User: The target is an Actinomycetes AbiEi antitoxin C-terminal domain-containing protein, possibly just one domain of it.

Target sequence: METATAAVATAYFGDRVPVLMHLTAARMHGAVPRALAVGIVAVPRQQKPMRLTDRAHGRVIFVKRDVTRLGAVLMATELGNVLATTREQTLLDLAKRPQLGDAQEQVDEAIRELLPRVDFELVTKLAGEQRARAALSKLRTLASTGRRGHVTA

Starting minibinder: MSKKEKREDYIFNFLIVIYASIQELKESKNLSKEEKKYYKEIIKKYKKKLKKYGVDFEKQYKLLKN

Folding the sequences together gives this model.
Amino acid sequence: METATAAVATAYFGDRVPVLMHLTAARMHGAVPRALAVGIVAVPRQQKPMRLTDRAHGRVIFVKRDVTRLGAVLMATELGNVLATTREQTLLDLAKRPQLGDAQEQVDEAIRELLPRVDFELVTKLAGEQRARAALSKLRTLASTGRRGHVTA
Amino acid sequence: MSKKEKREDYIFNFLIVIYASIQELKESKNLSKEEKKYYKEIIKKYKKKLKKYGVDFEKQYKLLKN
């Protein structure tokens, strides 16, 4: 399902559509119970952060990514569709940059919430393709303490 | 998660997408005609959706330029 959904999103939007990621995507997947002051989005070019003057400490962080290799799904909302990273890609991103967005406690909680809901073989594959061995190692440690015996890894 | 909280999240997410799309149009030198048209359509469509929910993107965008 995720692979087919990502392929459809890629064909329709191309790999040029900004992709919501990290804590923002985690919130969309139901892994963050509290509202975020920061928005995090993957873009093909480096851009400086944007401050939101109507929101205390609100800002948008742009992360330069190869959007063609990013695990993404089209997510429907009542306002319309947006592209966001899959559960697997989101988990990997959280582990890779837990300080991004200055909300470490929410990142730790989101990792806990997502970990039992991912295909760990897919997480492993993404980590290899994106050279994220340290993040994968961290996730394996967390998985072994919390869900020993799962076959997905 | 209240209905109000979900709506505020969606509004914020759409603002992020619009802003990123505007920045791509302004700062990318290698966009094809099709890519430019796509970003312009996303911006227009999402602005219209936000206005339906009482959010004026142009007002929000002016505040961000400071």

How does this design sit?

Expert: Its first helix lays Phe12 and Ile16 across a largely nonpolar target surface that includes Leu20, Gly39, Val41 and Leu52, while its Tyr10 and Phe14 rest against target Leu79. The second helix reaches target Arg16 and Leu79, and the tail lies along target Met50 to Thr53. Every structure and binding outcome here is a computational prediction, not a measurement.

User: Take that as the working design. What would you expect from the swap I16R?

Expert: Expect weaker binding. Binder Ile16 nestles among target Leu20, Gly39, Val41 and Val60, whereas the arginine variant has no reliable placement. Burying a charge in that greasy patch is probably too costly.

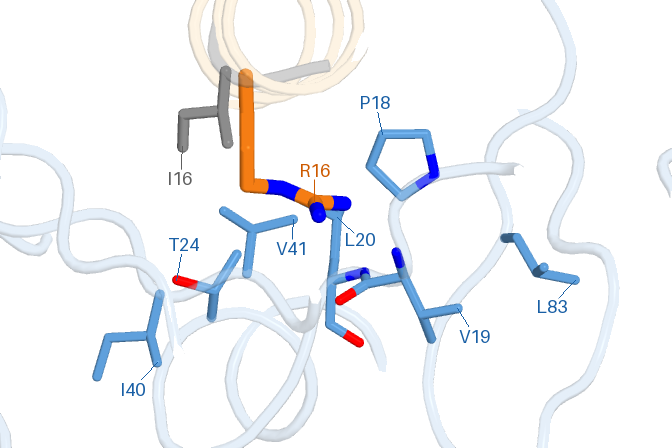
I16R overlaid on the earlier pose near target Leu20 and Val41, with the old side chain gray, the new orange and target residues blue. Throughout, dashed lines are the polar contacts of just the one model drawn; some don't hold up in repeat predictions, and the text doesn't count them.

User: Up, down or flat after F12Y, N13E and Y53F?

Expert: Down, by prediction, with no dependable pose. Originally, binder Phe12 covers target Ala37 to Gly39 and Leu52, Asn13 meets target Leu20, and Tyr53 meets target Leu79. A hydroxyl or charge on nonpolar surface may be responsible, but the swaps can't be separated.

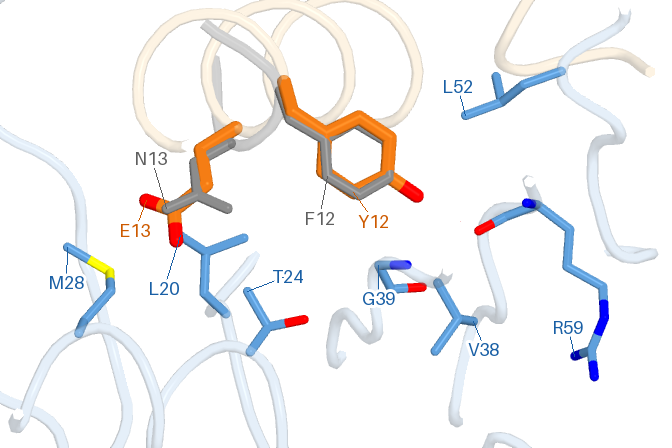
F12Y and N13E overlaid on the earlier pose near target Leu20, Val38 and Leu52.

User: I16L, E24D and E35S: keep or toss?

Expert: Toss; predicted binding worsens and the docking becomes uncertain. Leucine branches differently from binder Ile16, and the shorter replacements for Glu24 and Glu35 may not reach their target partners, Gln47 and Arg16. Any could matter.

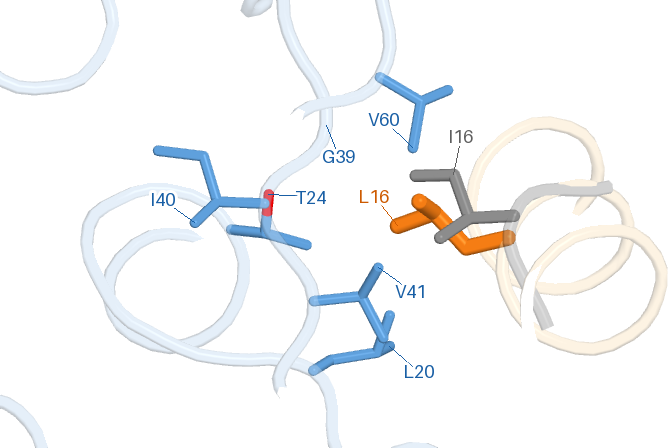
I16L overlaid on the earlier pose near target Leu20, Val41 and Val60.

User: Say we put in Q23K, S28R and Y46R. Gain, loss or no real change?

Expert: A predicted loss, without a trustworthy pose. Binder Gln23 lies against target Gln47, Ser28 grazes target Arg45, and Tyr46 hydrogen-bonds to the target's Asn81 backbone. Added positive charge may suit this arginine-bearing face poorly.

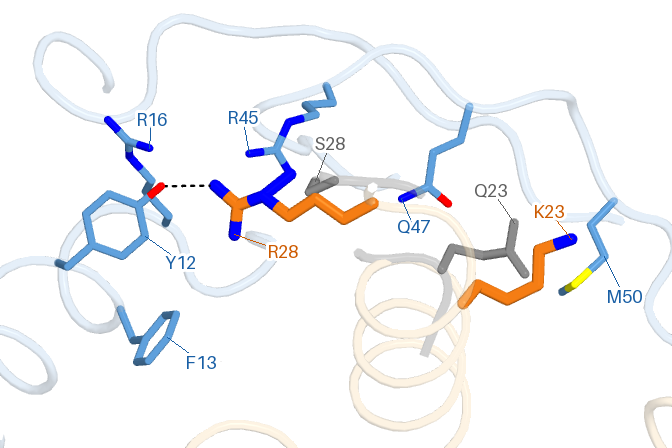
S28R and Q23K near target Arg16, Arg45 and Gln47.

User: What would you expect from M1H, E24R and Y39E?

Expert: Likely weaker binding, with no settled placement. Binder Met1 only skims target Arg27, but Glu24 bonds to target Gln47, and Tyr39 lies on target Arg16 and Pro18. Reversing that charge or removing that ring seems the likelier cause. The starting design stays.

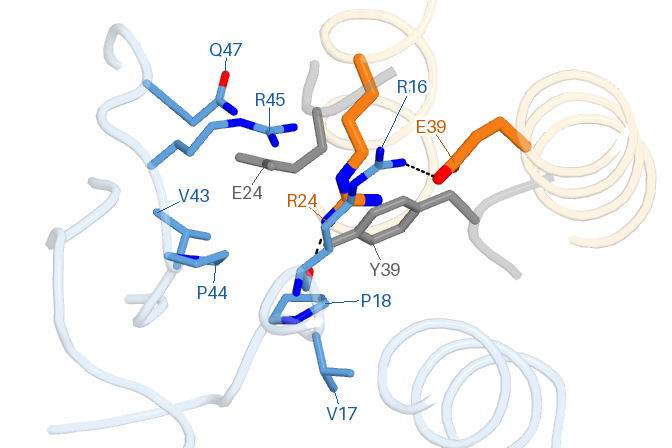
E24R and Y39E near target Arg16, Pro18 and Gln47.

User: Up, down or flat after E35Q?

Expert: Flat, in the prediction. Binder Glu35 forms a salt bridge with target Arg16, while neutral glutamine merely brushes target Asp15 and Arg16. The bridge apparently adds little. The swap isn't adopted.

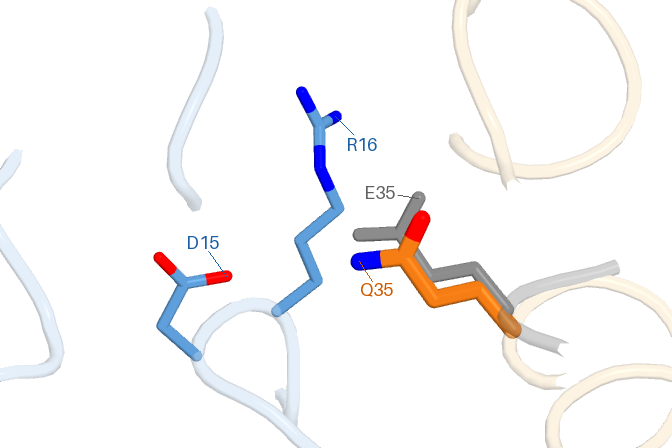
E35Q beside target Asp15 and Arg16.

User: E27N: keep or toss?

Expert: Keep; predicted binding improves greatly. Binder Glu27 hardly reaches target Arg45, whereas Asn27 hydrogen-bonds to target Gln47. Elsewhere, binder Tyr53 gains contact with target Glu78. The shorter, neutral amide seems to fit this polar loop better. This becomes the working design.

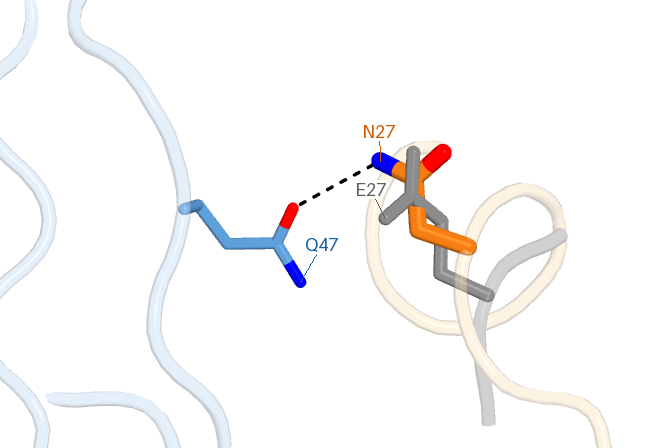
E27N beside target Gln47.

User: Say we add N13F, E24Q and L64A. Gain, loss or no real change?

Expert: A predicted gain, and all three carry forward. Binder Phe13 extends asparagine's contact with target Leu20 onto Thr24 and Met28, plausibly burying more nonpolar surface. Binder Gln24 gives up bonds to target Arg45 and Gln47 for an Arg45 backbone hydrogen bond and contact with Val43. Binder Ala64 loosens contact with target Met50 to Leu52. No swap can claim the credit alone.

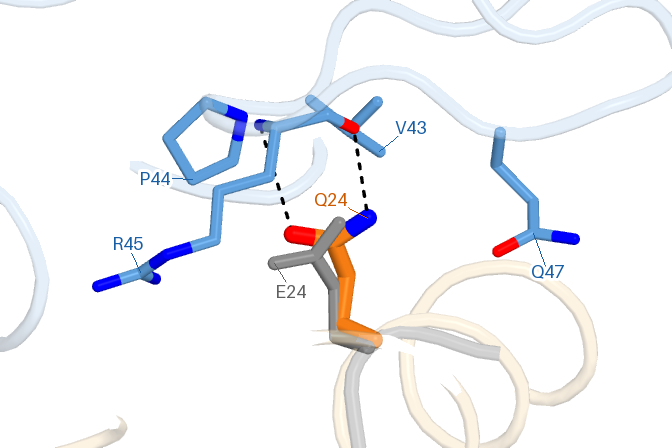
E24Q among target Val43, Pro44, Arg45 and Gln47.

User: What would you expect from Y10E, S21M and S28D?

Expert: Expect much weaker binding, with a shifted pose. Binder Tyr10 spans target Thr77 to Leu79; glutamate loses Leu79 and sits near the like charge of Glu78, probably a poor trade. Binder Met21 settles against target Pro18 and Asp28 pairs with target Arg16, but these don't compensate.

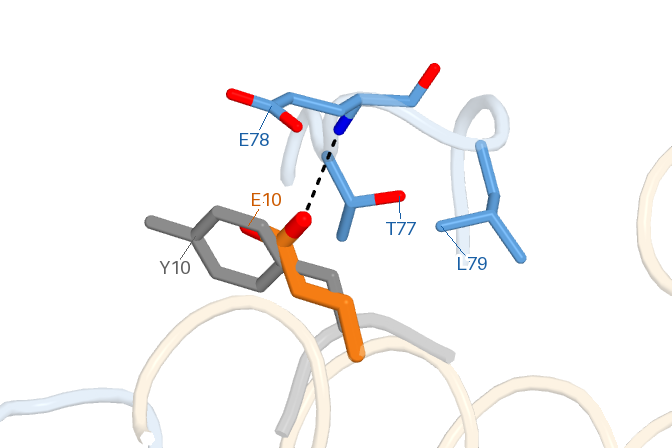
Y10E beside target Thr77, Glu78 and Leu79.

User: Up, down or flat after V17L, Q23E and N30F?

Expert: Predicted sharply down. Binder Leu17 adds target Leu20 and Val82 to valine's Pro18 contact, and binder position 30 still only grazes target Arg45. Binder Glu23, however, loses glutamine's contacts with target Met50 and Phe62, perhaps because charge suits those neighbours poorly. Binder Glu35 also loses a salt bridge it now makes with target Arg45.

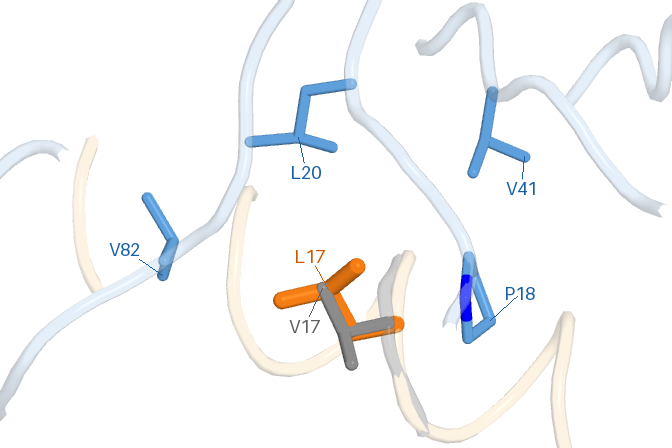
V17L near target Pro18, Leu20 and Val82.

User: F12E, L63I and K65L: keep or toss?

Expert: Toss; predicted binding worsens greatly and no convincing pose remains. Binder Leu63 and Lys65 bond through their backbones to target Thr53 and Arg51, which other side chains could in principle preserve. That makes replacing the binder's well-packed Phe12 with a charge the main suspect.

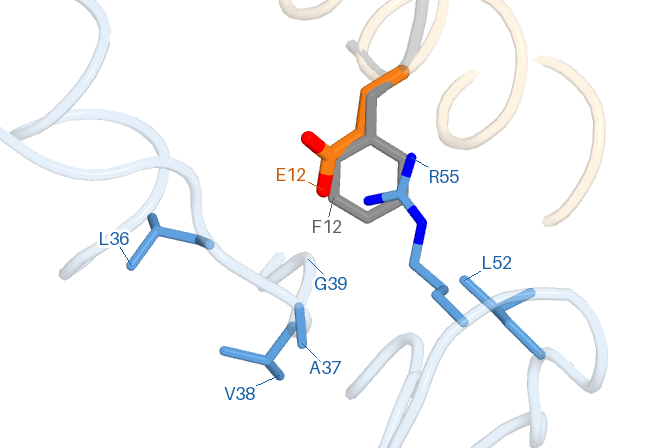
F12E overlaid on the earlier pose near target Val38, Leu52 and Arg55.

User: Say we make F13L, Q23H and N27S. Gain, loss or no real change?

Expert: A large predicted loss. Binder Leu13 lets go of target Thr24, His23 loses target Met50, and Ser27 lacks asparagine's hydrogen bond to target Gln47. These similar-looking replacements each thin the interface, and the costs may add up.

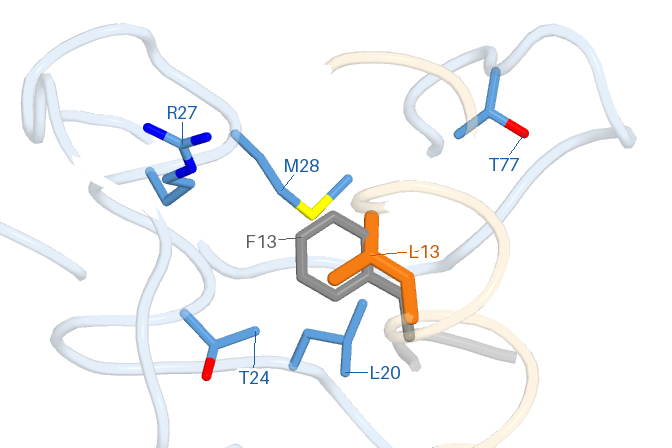
F13L near target Leu20, Thr24 and Met28.

User: What would you expect from Y19W?

Expert: Expect weaker binding. Tryptophan touches the same target residues as binder Tyr19, namely Met50, Leu52 and Val60, so the contacts don't explain the drop. The larger ring may fit less comfortably.

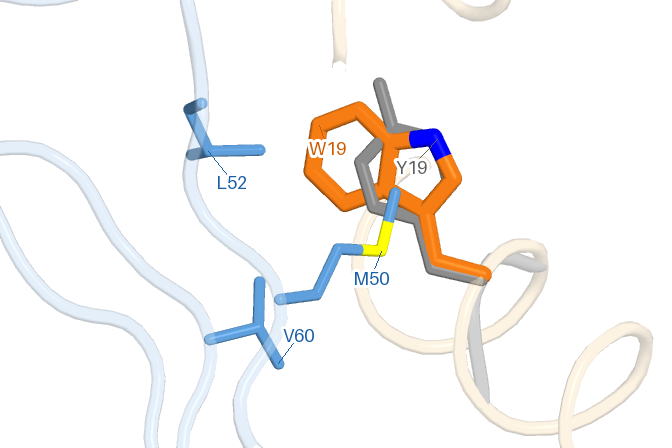
Y19W against target Met50, Leu52 and Val60.

User: Up, down or flat after F12Y, A20N and Y61L?

Expert: Far down, by prediction, with no credible placement. Binder Ala20 tucks against target Pro18, Val41 and Phe62, where a larger polar group could be awkward, while Tyr61 only skims target Met50. Both variants containing F12Y lose their pose, though it never appears alone.

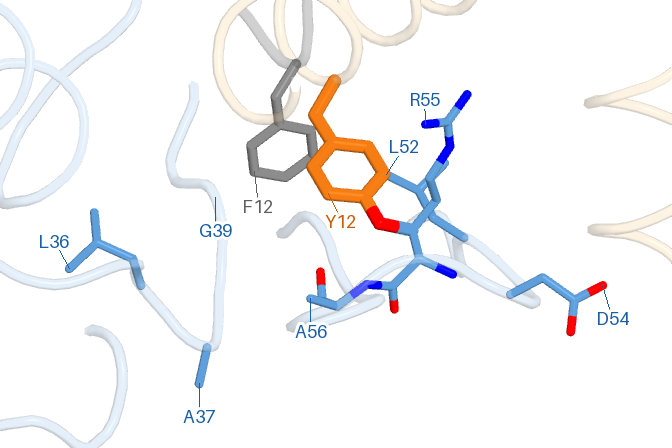
F12Y near target Ala37, Gly39, Leu52 and Arg55.

User: A64Y: keep or toss?

Expert: Toss; predicted binding worsens greatly. Binder Ala64 lightly brushes target Met50 to Leu52, and tyrosine just as lightly brushes target Met50, Arg51 and Thr53. The ring gains no firm packing, but the contacts leave so large a drop unexplained.

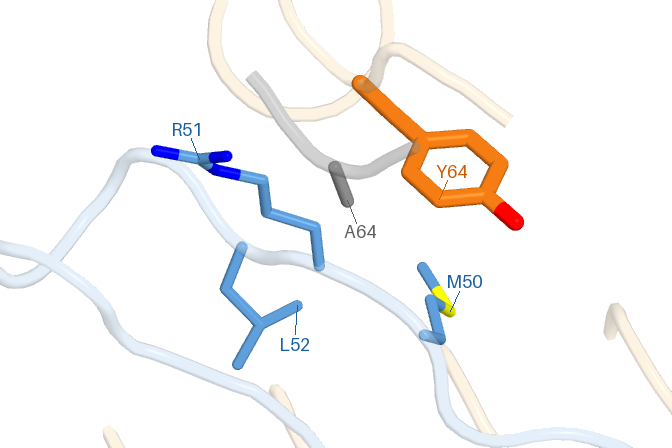
A64Y near target Met50, Arg51 and Leu52.

User: Say we introduce R7Y, Q23L and E35S. Gain, loss or no real change?

Expert: A large predicted loss. Binder Tyr7 only grazes target Glu78 and Leu79, where arginine has no steady contact. Binder Ser35 gives up target Phe13 and Arg45, and Leu23 loses target Met50. Glutamate, histidine and leucine at binder position 23 all miss Met50, hinting that glutamine's shape matters.

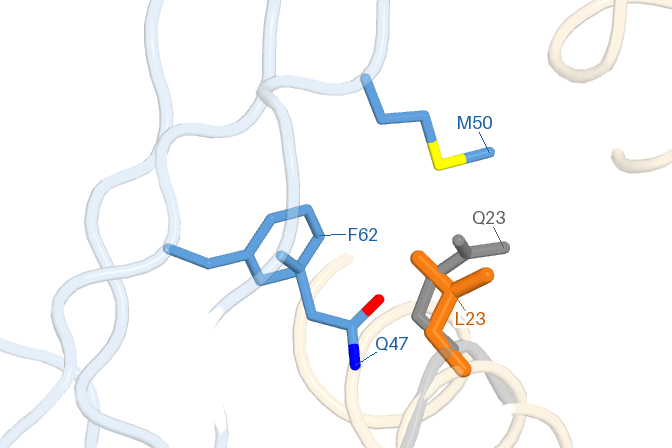
Q23L near target Gln47, Met50 and Phe62.

User: What would you expect from S28G, L50V and L63H?

Expert: Expect stronger binding; all three join the working design. Binder His63 keeps leucine's backbone bonds to target Thr53 and adds another hydrogen bond there. Binder Gly28 and Val50 touch the target only lightly, like their predecessors, but binder Lys29 gains a backbone bond to target Arg45, perhaps because glycine frees the loop. Either new bond could contribute.

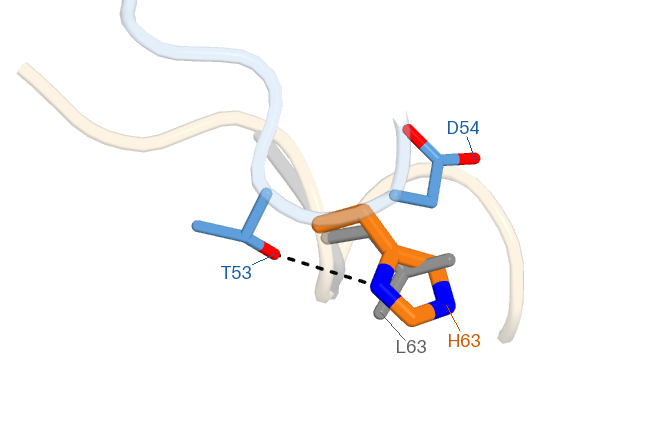
L63H beside target Thr53 and Asp54.

User: Up, down or flat after R7A, Y10Q and N66L?

Expert: Predicted steeply down. Binder Arg7 now forms a salt bridge with target Glu78, which alanine cannot. Binder Gln10 only skims target Thr77 and Leu79, where tyrosine packs, and Leu66 drops asparagine's faint contacts. Losing grip on the target's Glu78 loop is the likely cause.

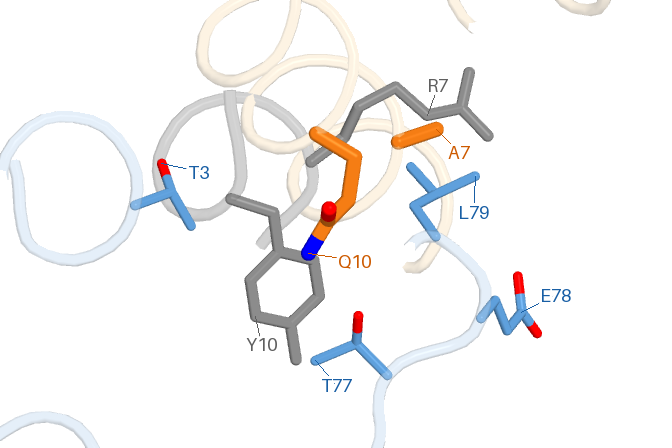
Y10Q and R7A near target Thr77, Glu78 and Leu79.

User: R7H, A20F and Q24I: keep or toss?

Expert: Toss; predicted binding worsens greatly and the pose moves. Binder His7 exchanges the salt bridge with target Glu78 for a hydrogen bond. Binder Phe20 loses alanine's contacts with target Val41 and Phe62, and Ile24 loses glutamine's bond to the target's Arg45 backbone. The bulky ring may push the helix out of place.

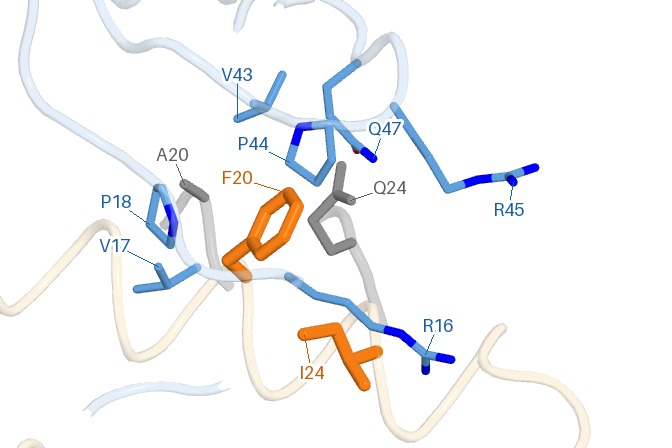
A20F and Q24I near target Arg16, Pro18, Val43 and Gln47.

User: Which design comes out best?

Expert: The one carrying N13F, E24Q, E27N, S28G, L50V, L63H and L64A. It is predicted to bind far better than the start, with a confidently modelled interface.

Final sequence: MSKKEKREDYIFFFLIVIYASIQQLKNGKNLSKEEKKYYKEIIKKYKKKVKKYGVDFEKQYKHAKN

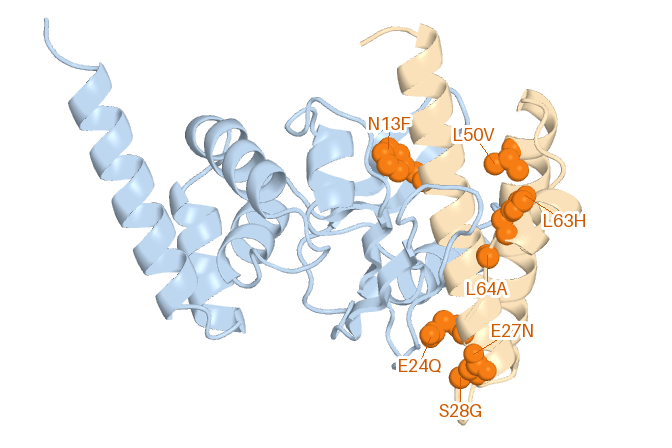
The final complex, with the target pale blue, the binder pale orange and side chains that differ from the start as orange spheres.

User: What does this target want from a binder?

Expert: The predictions favor a nonpolar core along the binder's first helix: Phe12 over target Gly39 and Leu52, Phe13 over target Leu20 and Met28, Ile16 against target Val41 and Val60, Tyr19 against target Met50, and a small Ala20 beside target Phe62. Binder Tyr10 and Phe14 cover target Leu79, with Arg7 pairing with target Glu78.

Near the target's Arg45 to Gln47 loop, they favor neutral amides at binder positions 23, 24 and 27. Asn27 brings the clearest single gain, although its hydrogen bond is not evident in the final model. At the tail, they favor backbone bonds from binder His63 and Lys65 to target Thr53 and Arg51.

They disfavor charge at binder positions 12 and 16, acid at position 10, and bigger rings or added bulk at 19, 20 and 64. The evidence is firmest for 16, 19 and 64, each swapped alone; the rest is inferred from combined swaps.